Side-chain swaps in an antibody against a DUF1415 protein

A glutamate at the start of a strongly acidic stretch of loop marks this site, with an antibody leucine and lysine resting against it. The target is a DUF1415 domain-containing protein from the Bacteroidota/Chlorobiota group, and the binder is an antibody Fv.

Target sequence: MAHSNVVTETQNWIRSVVIGCNFCPFAAKAMLRNTIRYTVMADCTTEQALDGLTEEFRLLSENDSIETSFLIFEHSFANFDNYLDIVHLAESVAASKSWKGIFQVAGFHPEYCFEGEDADDPANFTNRSMYPMFHILRERSITAAVEHFPNTDTIPERNIEYAQGKGLKYMELLRASCFAS

Starting design: VH: QVQLVQSGAEVKKPGSSVKVSCKASGGSFKLRLVSWVRQAPGQGLEWMGWINAHFGITNYAQKFQGRVIITADESSNTAYMELNSLKSEDTAVYYCAKIVKYTLPWLPGYTSYWLDIWGQGTMVTVSS VL: DIVLTQTPLSLPVSLGDQASISCRSSQSLQDFFGANQLHWYLQKPGQSPKLLIYKASYRYSGVPDRFSGSGSGTDFTLKISRVEAEDLGVYFCSQIFGLTPVTFGAGTKLELK

The predicted pose of the binder on its target:
């Protein structure tokens, strides 16, 4: 099934890139505890994506055993500019009266480019997932992570230096290795 | 290699307007976050405002609110700053600067901003 | 608005000297994650400003290692271990804490004795 490949490829990316390059020092524990939820939307409109986001918020609110969730878009939002529009709307939903102070939404995209950076900068690969997706985090989990990780402020610069040191071709090939078959 | 290239110097009369352009070239990036900063002769740097070109969202320094209009055209990779009702004290070099925004995806509250690349400057002289 | 106070305003040096420039903020520039949102720029005569140091202590690409930044919270320092002729000009500290407003220090002119 296309859904099983989507989740598998996303998990490969988390293991090989996020954990393997140490871009997120918290990710290995979440993988080992099996507390990550994955939801795939095969094809959807903006409205359907935001409805899916709200459903993920509700599910996380009712289920403490799930630490964090990915909402993954298999066939939608492939254009990065269109993706930025929906990330902005998703952040607004998370900041709304209904959800304020509970969840944060972070974006990942195959063509992710940090604002103000060159698209060919290898540092962009910290965020270049296999599919467009929302990462949904609990604010309490973020607070706990910051309190227990003494060097949170060094992560971005370490990631930039690591990726730039490896170079664009290396990061491209590493990401490409995450595809199933 | 990445450069911000601004429009040429202008001489203006009091009460008129000026519009300065800032075009990004030499890279594969889109110019999305742009700040405008001016420097009067012999003076320090004074922030005027910034734009997020993708969303069309602007933020202006209070001193310039009502006189400055910052716009952008994503298709041409160009930002603009228009200053209206010019006075002699508006004589300055006007700079555009690219804003870098870094957000750590696993800690989405972590966001930092800085100005990394500046245009060459545009001298605007206001005299009667 | 966050006020940045630079000292000294003028710093005469001989080539090869160590130079030290201070920037003090009216409020803490350290965010919840421990990152310090203070940046240093050099404006050489007749040129636009160029980024030297971002987030208090990180050298921008291509900046020589004789430049270093330190400090946290409200007190920050830029040091040049051995001043070269190309280092002469005006140094500005700047902050972008949150979205607005952006502010700059008044500048420190590094000039030959």
């Amino acid at each position: 099934m296309a859904h099983s490949n989507v989740v598998t490829e996303t998990q490969n990316w988390i293991r090989s890139v996020v954990i393997g390059c140490n871009f997120c020092p918290f990710a290995a524990k979440a993988m080992l505890r099996n507390t990550i939820r994955y939801t795939v939307m095969a094809d959807c409109t903006t409205e359907q994506a935001l409805d899916g986001l709200t459903e993920e918020f509700r599910l996380l609110s009712e289920n403490d055993s799930i630490e964090t969730s990915f909402l993954i878009f298999e066939h939608s939002f492939a254009n990065f500019d269109n993706y930025l529009d929906i990330v902005h709307l998703a952040e607004s939903v998370a900041a709304s009266k209904s959800w304020k102070g509970i969840f944060q939404v972070a974006g990942f995209h195959p063509e992710y480019c940090f604002e103000g950076e060159d698209a060919d900068d290898p540092a962009n690969f910290t965020n270049r997932s296999m599919y467009p997706m929302f990462h949904i985090l609990r604010e309490r989990s973020i607070t706990a992570a910051v309190e227990h990780f003494p060097n949170t402020d060094t992560i971005p610069e370490r990631n930039i230096e690591y990726a730039q040191g490896k170079g664009l071709k290396y990061m491209e090939l590493l990401r490409a290795s995450c595809f199933a078959s | 290699q990445v450069q911000l290239v601004q429009s040429g110097a202008e001489v203006k009369k009091p009460g008129s307007s000026v519009k300065v352009s800032c075009k990004a070239s030499g890279g594969s990036f889109k110019l999305r976050l742009v700040s405008w900063v001016r420097q009067a002769p012999g003076q320090g740097l004074e922030w005027m405002g910034w734009i997020n070109a993708h969303f069309g969202i602007t933020n202006y320094a209070q001193k310039f609110q009502g006189r400055v209009i910052i716009t952008a055209d994503e298709s041409s990779n160009t930002a603009y700053m228009e200053l209206n009702s010019l006075k002699s004290e508006d004589t300055a070099v006007y700079y555009c600067a690219k804003i870098v925004k870094y957000t750590l995806p696993w800690l989405p509250g972590y966001t930092s901003y800085w100005l990394d690349i500046w245009g060459q400057g545009t001298m605007v002289t206001v005299s009667s | 608005d966050i006020v940045l106070t630079q000292t000294p305003l003028s710093l005469p040096v001989s080539l090869g000297d160590q130079a030290s420039i201070s920037c003090r903020s009216s409020q803490s520039l350290q965010d919840f994650f421990g990152a310090n949102q203070l940046h240093w720029y050099l404006q050489k005569p007749g040129q636009s400003p160029k980024l030297l140091i971002y987030k208090a202590s990180y050298r921008y690409s291509g900046v020589p290692d004789r430049f270093s930044g330190s400090g946290s919270g409200t007190d920050f320092t830029l040091k040049i271990s051995r001043v070269e002729a190309e280092d002469l000009g005006v140094y500005f500290c700047s902050q972008i804490f949150g979205l607005t407003p952006v502010t700059f220090g008044a500048g420190t002119k590094l000039e030959l004795k």

Antibody residues are labelled HC (heavy chain) or LC (light chain) and numbered sequentially along each chain; unlabelled residues belong to the target. All structures and binding outcomes here are computed, not measured. Each variant is compared with the current lead, initially the starting design.

The first variant combines HC S28K, HC K101H and HC Y110R. The serine hydrogen-bonds to target D118, the lysine lies against E115 and pairs with its backbone, and the tyrosine rests on P156. Looking at these swaps, the predicted binding verdict is strongly unfavorable. No reliable bound structure emerges, so no single swap can be blamed.

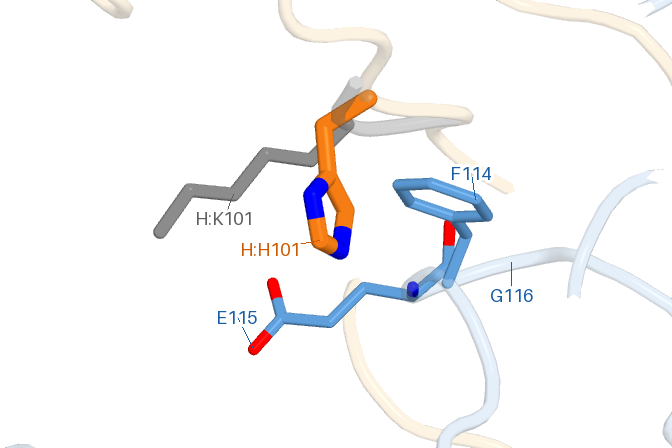
HC K101H is overlaid on the earlier pose near E115, with the old side chain gray, the new one orange and target residues blue. The close-ups each come from a single predicted structure, whose polar contacts are dashed; the discussion ignores those that don't recur across predictions.

HC R32H replaces a CDR-H1 arginine that forms a salt bridge with target D81. Its modelled effect is to reduce binding sharply. The complex becomes uncertain, plausibly because the shorter, mostly neutral histidine cannot maintain the charge pairing.

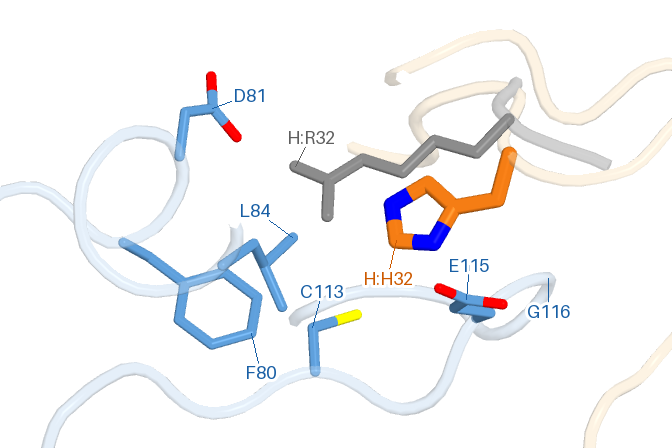
HC R32H is overlaid on the earlier pose near target D81 and E115.

HC N52P changes a CDR-H2 asparagine that only grazes target E115. The affinity prediction is a decline from the current lead, with no dependable pose. So slight a contact explains little, but proline may distort the loop's backbone.

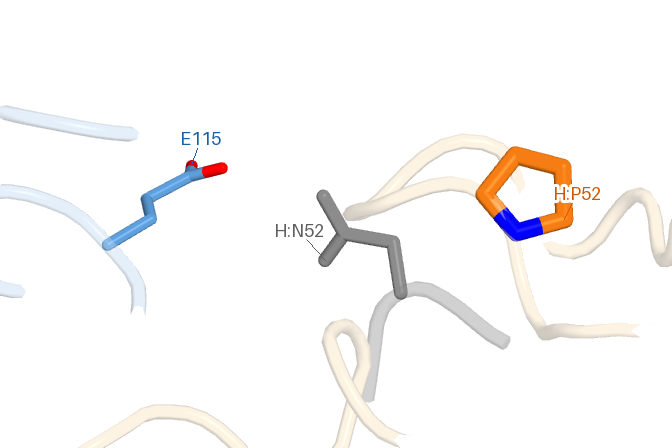
HC N52P is overlaid on the earlier pose beside target E115.

Next come HC H54R, HC T103D and LC F32P. The histidine hydrogen-bonds to target D85 and the D81 backbone, the threonine brushes F114, and the phenylalanine covers T143 and V146. Predicted affinity following these swaps turns out lower. The new contacts are unresolved, though losing either ring could cost packing.

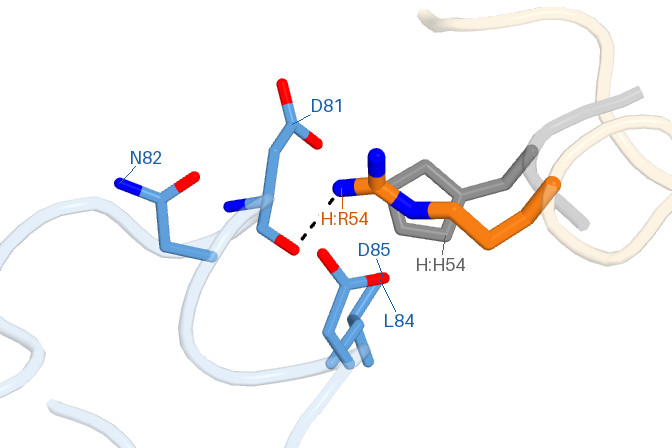
HC H54R is shown with target D81, L84 and D85.

Another variant joins HC T103D, HC P105G and HC S112T in CDR-H3. The threonine skims target F114, the proline sits against F108 and N127, and the serine has no steady partner. The computed verdict is unfavorable. Without a trustworthy pose, contacts cannot explain why.

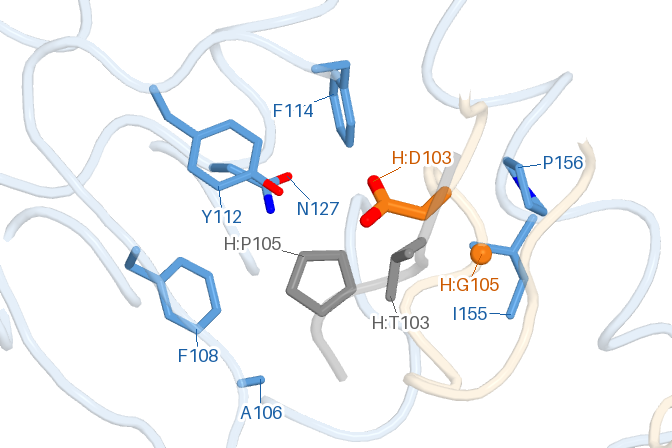
HC P105G and HC T103D are overlaid on the earlier pose near target F108, F114 and N127.

LC Y58R replaces a CDR-L2 tyrosine lying against target E157. What this does to predicted binding is reduce it. Arginine could in principle pair with the glutamate, but no clear binding mode appears, suggesting that the tyrosine's fit matters more than added charge.

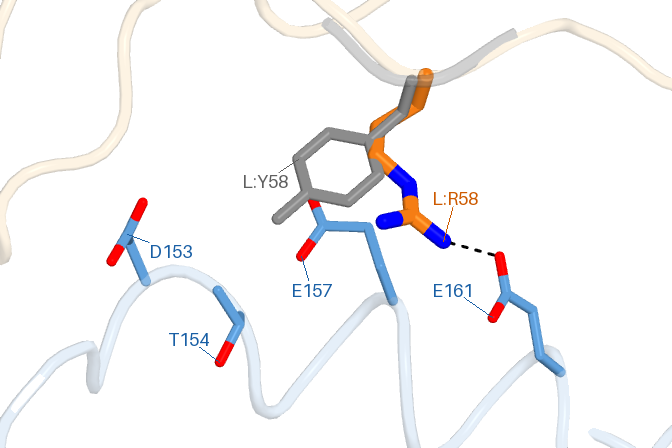
LC Y58R is shown with target E157 and E161.

HC L33H, HC K101N and HC L104T alter the leucine and lysine on target E115, plus a leucine touching I155 and P156. The affinity forecast is a steep decline. The antibody's placement is uncertain; trading two leucines for polar residues may sacrifice useful packing.

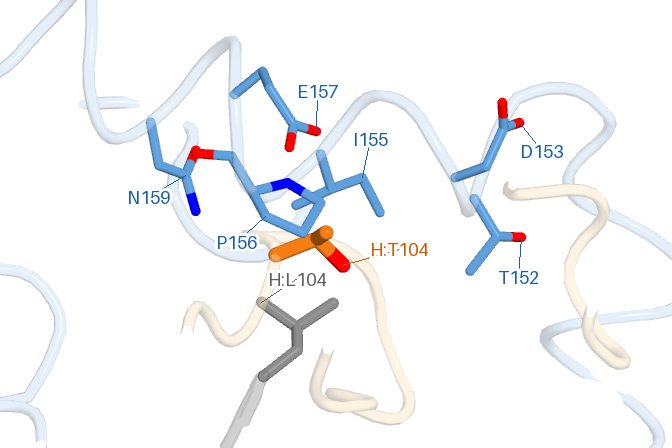
HC L104T is overlaid on the earlier pose near target I155 and P156.

HC L33M, HC F55L and LC Y58F change the leucine on target E115, the phenylalanine on L84 and H88, and the tyrosine on E157. Modelled affinity turns out lower. The swaps are chemically conservative, yet together they leave no convincing pose from which to read a cause.

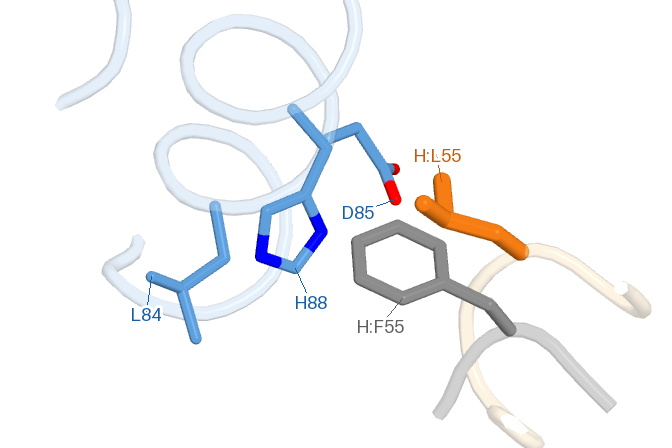
HC F55L is shown with target L84, D85 and H88.

The next variant carries HC I57E, HC V100R and HC P105G. The isoleucine has no stable contact, the valine touches target E117, and the proline meets F108 and N127. Here the predicted verdict is strongly favorable, and all three swaps enter the current lead.

HC E57 now hydrogen-bonds to H88, and HC R100 adds a salt bridge to E117. HC G105 makes only light contact, while neighboring HC W106 gains packing on W13 and HC K101 loses its backbone bond to E115. The new polar pairings plausibly help, but no swap is isolated, and the same glycine appeared in an earlier losing variant.

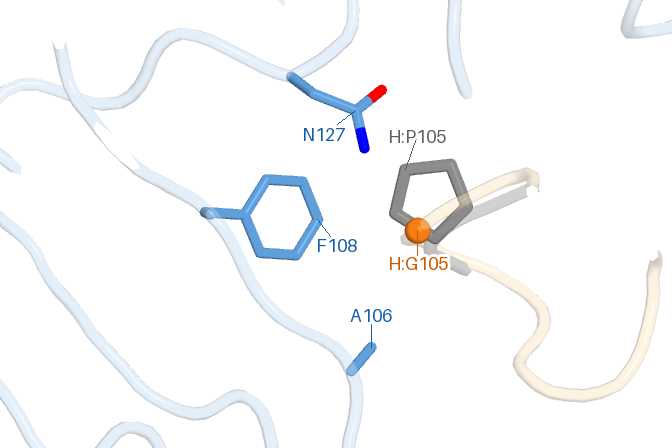
HC P105G is shown with target A106, F108 and N127.

On this background come HC R32Y, HC L33P and HC F55W. The arginine pairs with target D81, both it and the leucine touch E115, and the phenylalanine spans L84, D85 and H88. The expected effect is to reduce binding. The tyrosine settles on G116, the proline scarcely reaches E115, and the tryptophan keeps L84 and H88. A new salt bridge from HC K101 to E115 apparently cannot offset the losses.

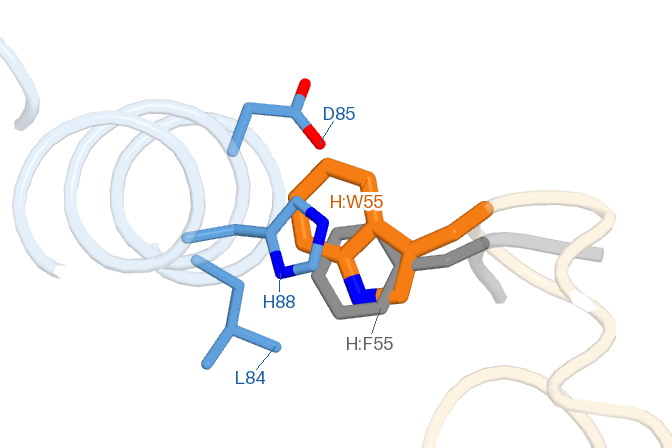
HC F55W is shown with target L84, D85 and H88.

HC R32L, HC F55M and HC Y110D change that same arginine and phenylalanine, plus a tyrosine that contacts target P156 and hydrogen-bonds to the D153 backbone. The affinity prediction is a large decline, without a reliable structure. Removing a positive charge and adding a negative one may suit this acidic surface poorly.

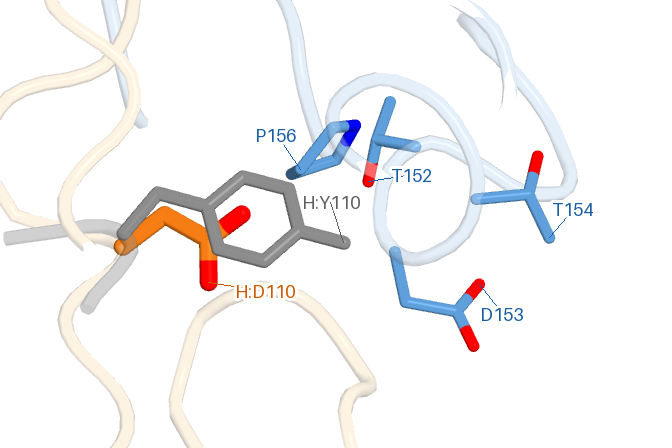
HC Y110D is shown with target D153 and P156.

HC F55Q, HC Y102I and HC P108S replace three rings. The phenylalanine covers target L84, D85 and H88, the tyrosine meets F114, P156 and I160, and the proline nestles among Q104, V105, A106, L137 and I142. Computed affinity turns out much lower. The replacements retain only H88, P156 and A106, respectively, which points to lost hydrophobic packing.

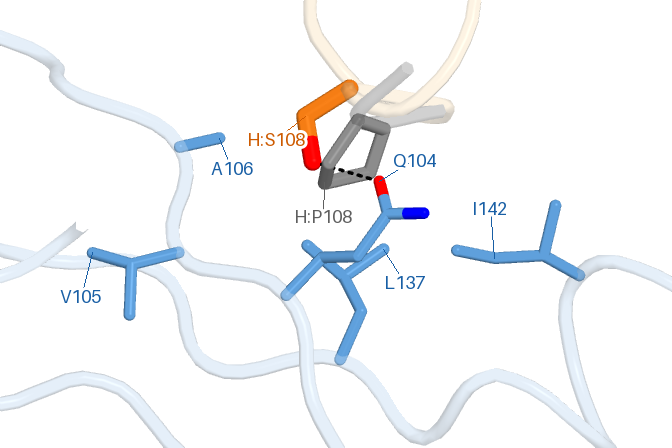
HC P108S is shown with target A106, L137 and I142.

HC R32N, HC W106F and HC P108T alter the arginine paired with target D81, the same proline, and a tryptophan surrounded by W13, V18, C24, F70, F108 and H135. For this combination, the modelled verdict is strongly unfavorable. The asparagine loses the salt bridge, the phenylalanine misses F70, and the threonine hydrogen-bonds to Q104 but leaves L137 and I142. New salt bridges from HC K98 and HC K101 seem unable to compensate.

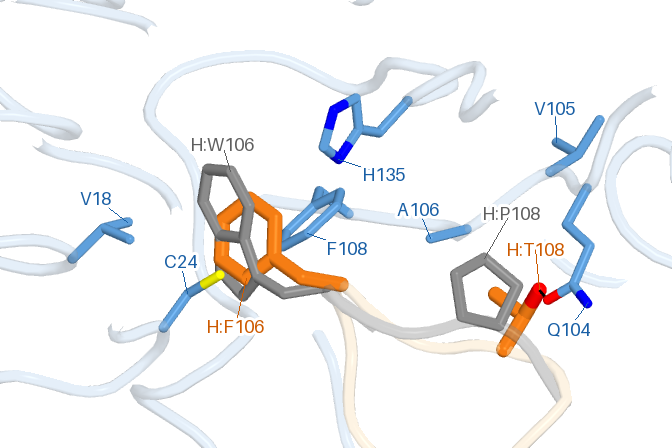
HC W106F and HC P108T are shown with target V18, Q104, F108 and H135.

HC Y110L, alone, replaces the tyrosine that lies on target D153 and P156 and bonds to the D153 backbone. Its predicted effect is to improve binding, and it joins the current lead. Leucine keeps P156 while giving up D153. Meanwhile HC K101 regains its backbone bond to E115 and HC Y102 bonds to T126, although packing on W13 and V105 is lost. A smaller nonpolar side chain may let CDR-H3 seat better overall.

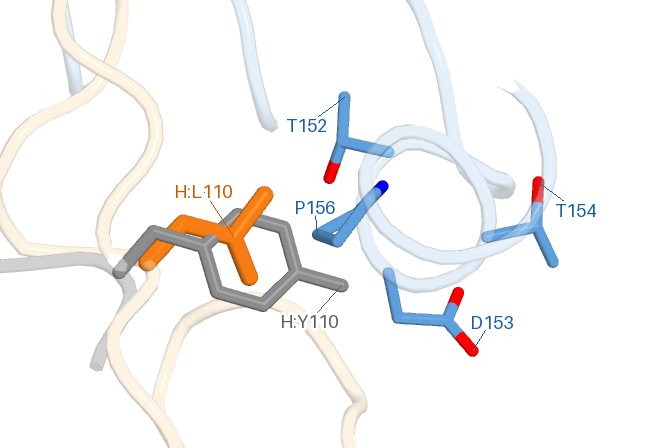
HC Y110L is shown with target T152, D153 and P156.

HC N52D, LC Q37F and LC L99D change the asparagine grazing target E115 and two residues with no steady target contact. The affinity forecast is an improvement, so all three are carried forward. None of the new side chains holds a lasting contact either. Elsewhere, HC Y102 gains a hydrogen bond to N159 and the HC G105 backbone gains one to N127, while HC H54 loses its bond to the D81 backbone. Any benefit is probably indirect, and the contacts do not reveal which swap supplies it.

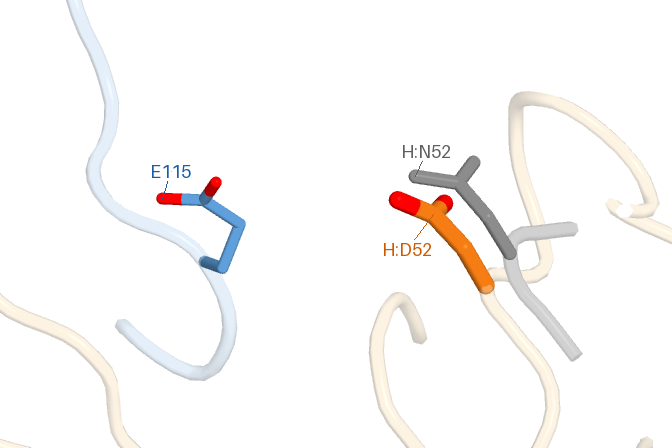
HC N52D is shown with target E115.

HC F55Y adds a hydroxyl to the ring resting on target L84 and H88. Predicted affinity turns out essentially unchanged, and the current lead keeps phenylalanine. Tyrosine preserves the packing and hydrogen-bonds to the L84 backbone, a gain perhaps cancelled by the cost of taking the hydroxyl out of water.

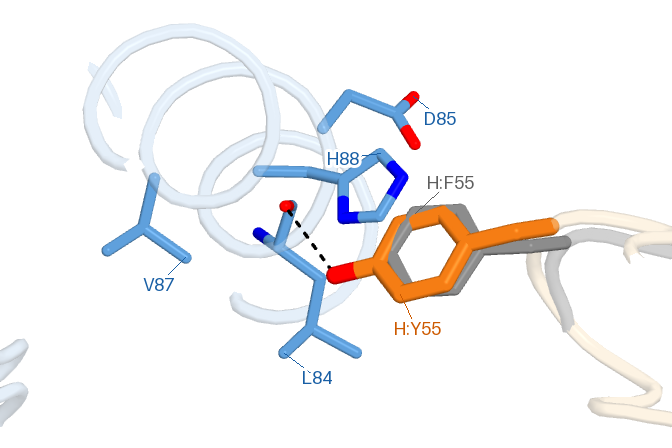
HC F55Y is shown with target L84 and H88.

The best design overall carries HC N52D, HC I57E, HC V100R, HC P105G, HC Y110L, LC Q37F and LC L99D, and is predicted to bind far better than the start.

Final design: VH: QVQLVQSGAEVKKPGSSVKVSCKASGGSFKLRLVSWVRQAPGQGLEWMGWIDAHFGETNYAQKFQGRVIITADESSNTAYMELNSLKSEDTAVYYCAKIRKYTLGWLPGLTSYWLDIWGQGTMVTVSS VL: DIVLTQTPLSLPVSLGDQASISCRSSQSLQDFFGANFLHWYLQKPGQSPKLLIYKASYRYSGVPDRFSGSGSGTDFTLKISRVEAEDLGVYFCSQIFGDTPVTFGAGTKLELK

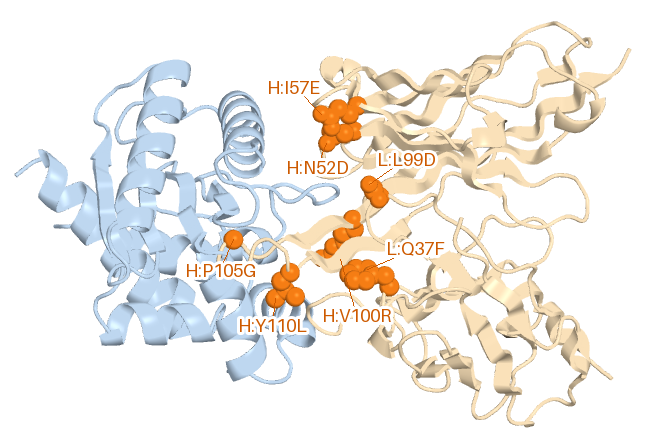
The final complex shows the target in pale blue and the antibody in pale orange, with changed side chains as orange spheres.

The predictions favor a hydrophobic CDR-H3 against this target. That means a large aromatic at HC W106 reaching F70 and F108, proline at HC P108 against L137 and I142, a ring that also hydrogen-bonds at HC Y102, and a modest nonpolar side chain at HC L110 on P156. Around these, the favored design keeps aromatics at HC F55, where tyrosine does about as well, and at LC F32, LC F33 and LC Y58.

They also favor positive charges placed to meet specific target acids: HC K30 at D81, HC R32 at D81 or E115, HC R100 at E117 and D121, and LC K55 at E157. HC H54 and HC E57 add hydrogen bonds to D85 and H88, respectively. Single swaps argue against HC R32H, HC N52P and LC Y58R. Combined swaps warn, less specifically, against giving up HC R32, putting a charge at HC position 110, or shrinking the side chains of HC Y102, HC W106 and HC P108.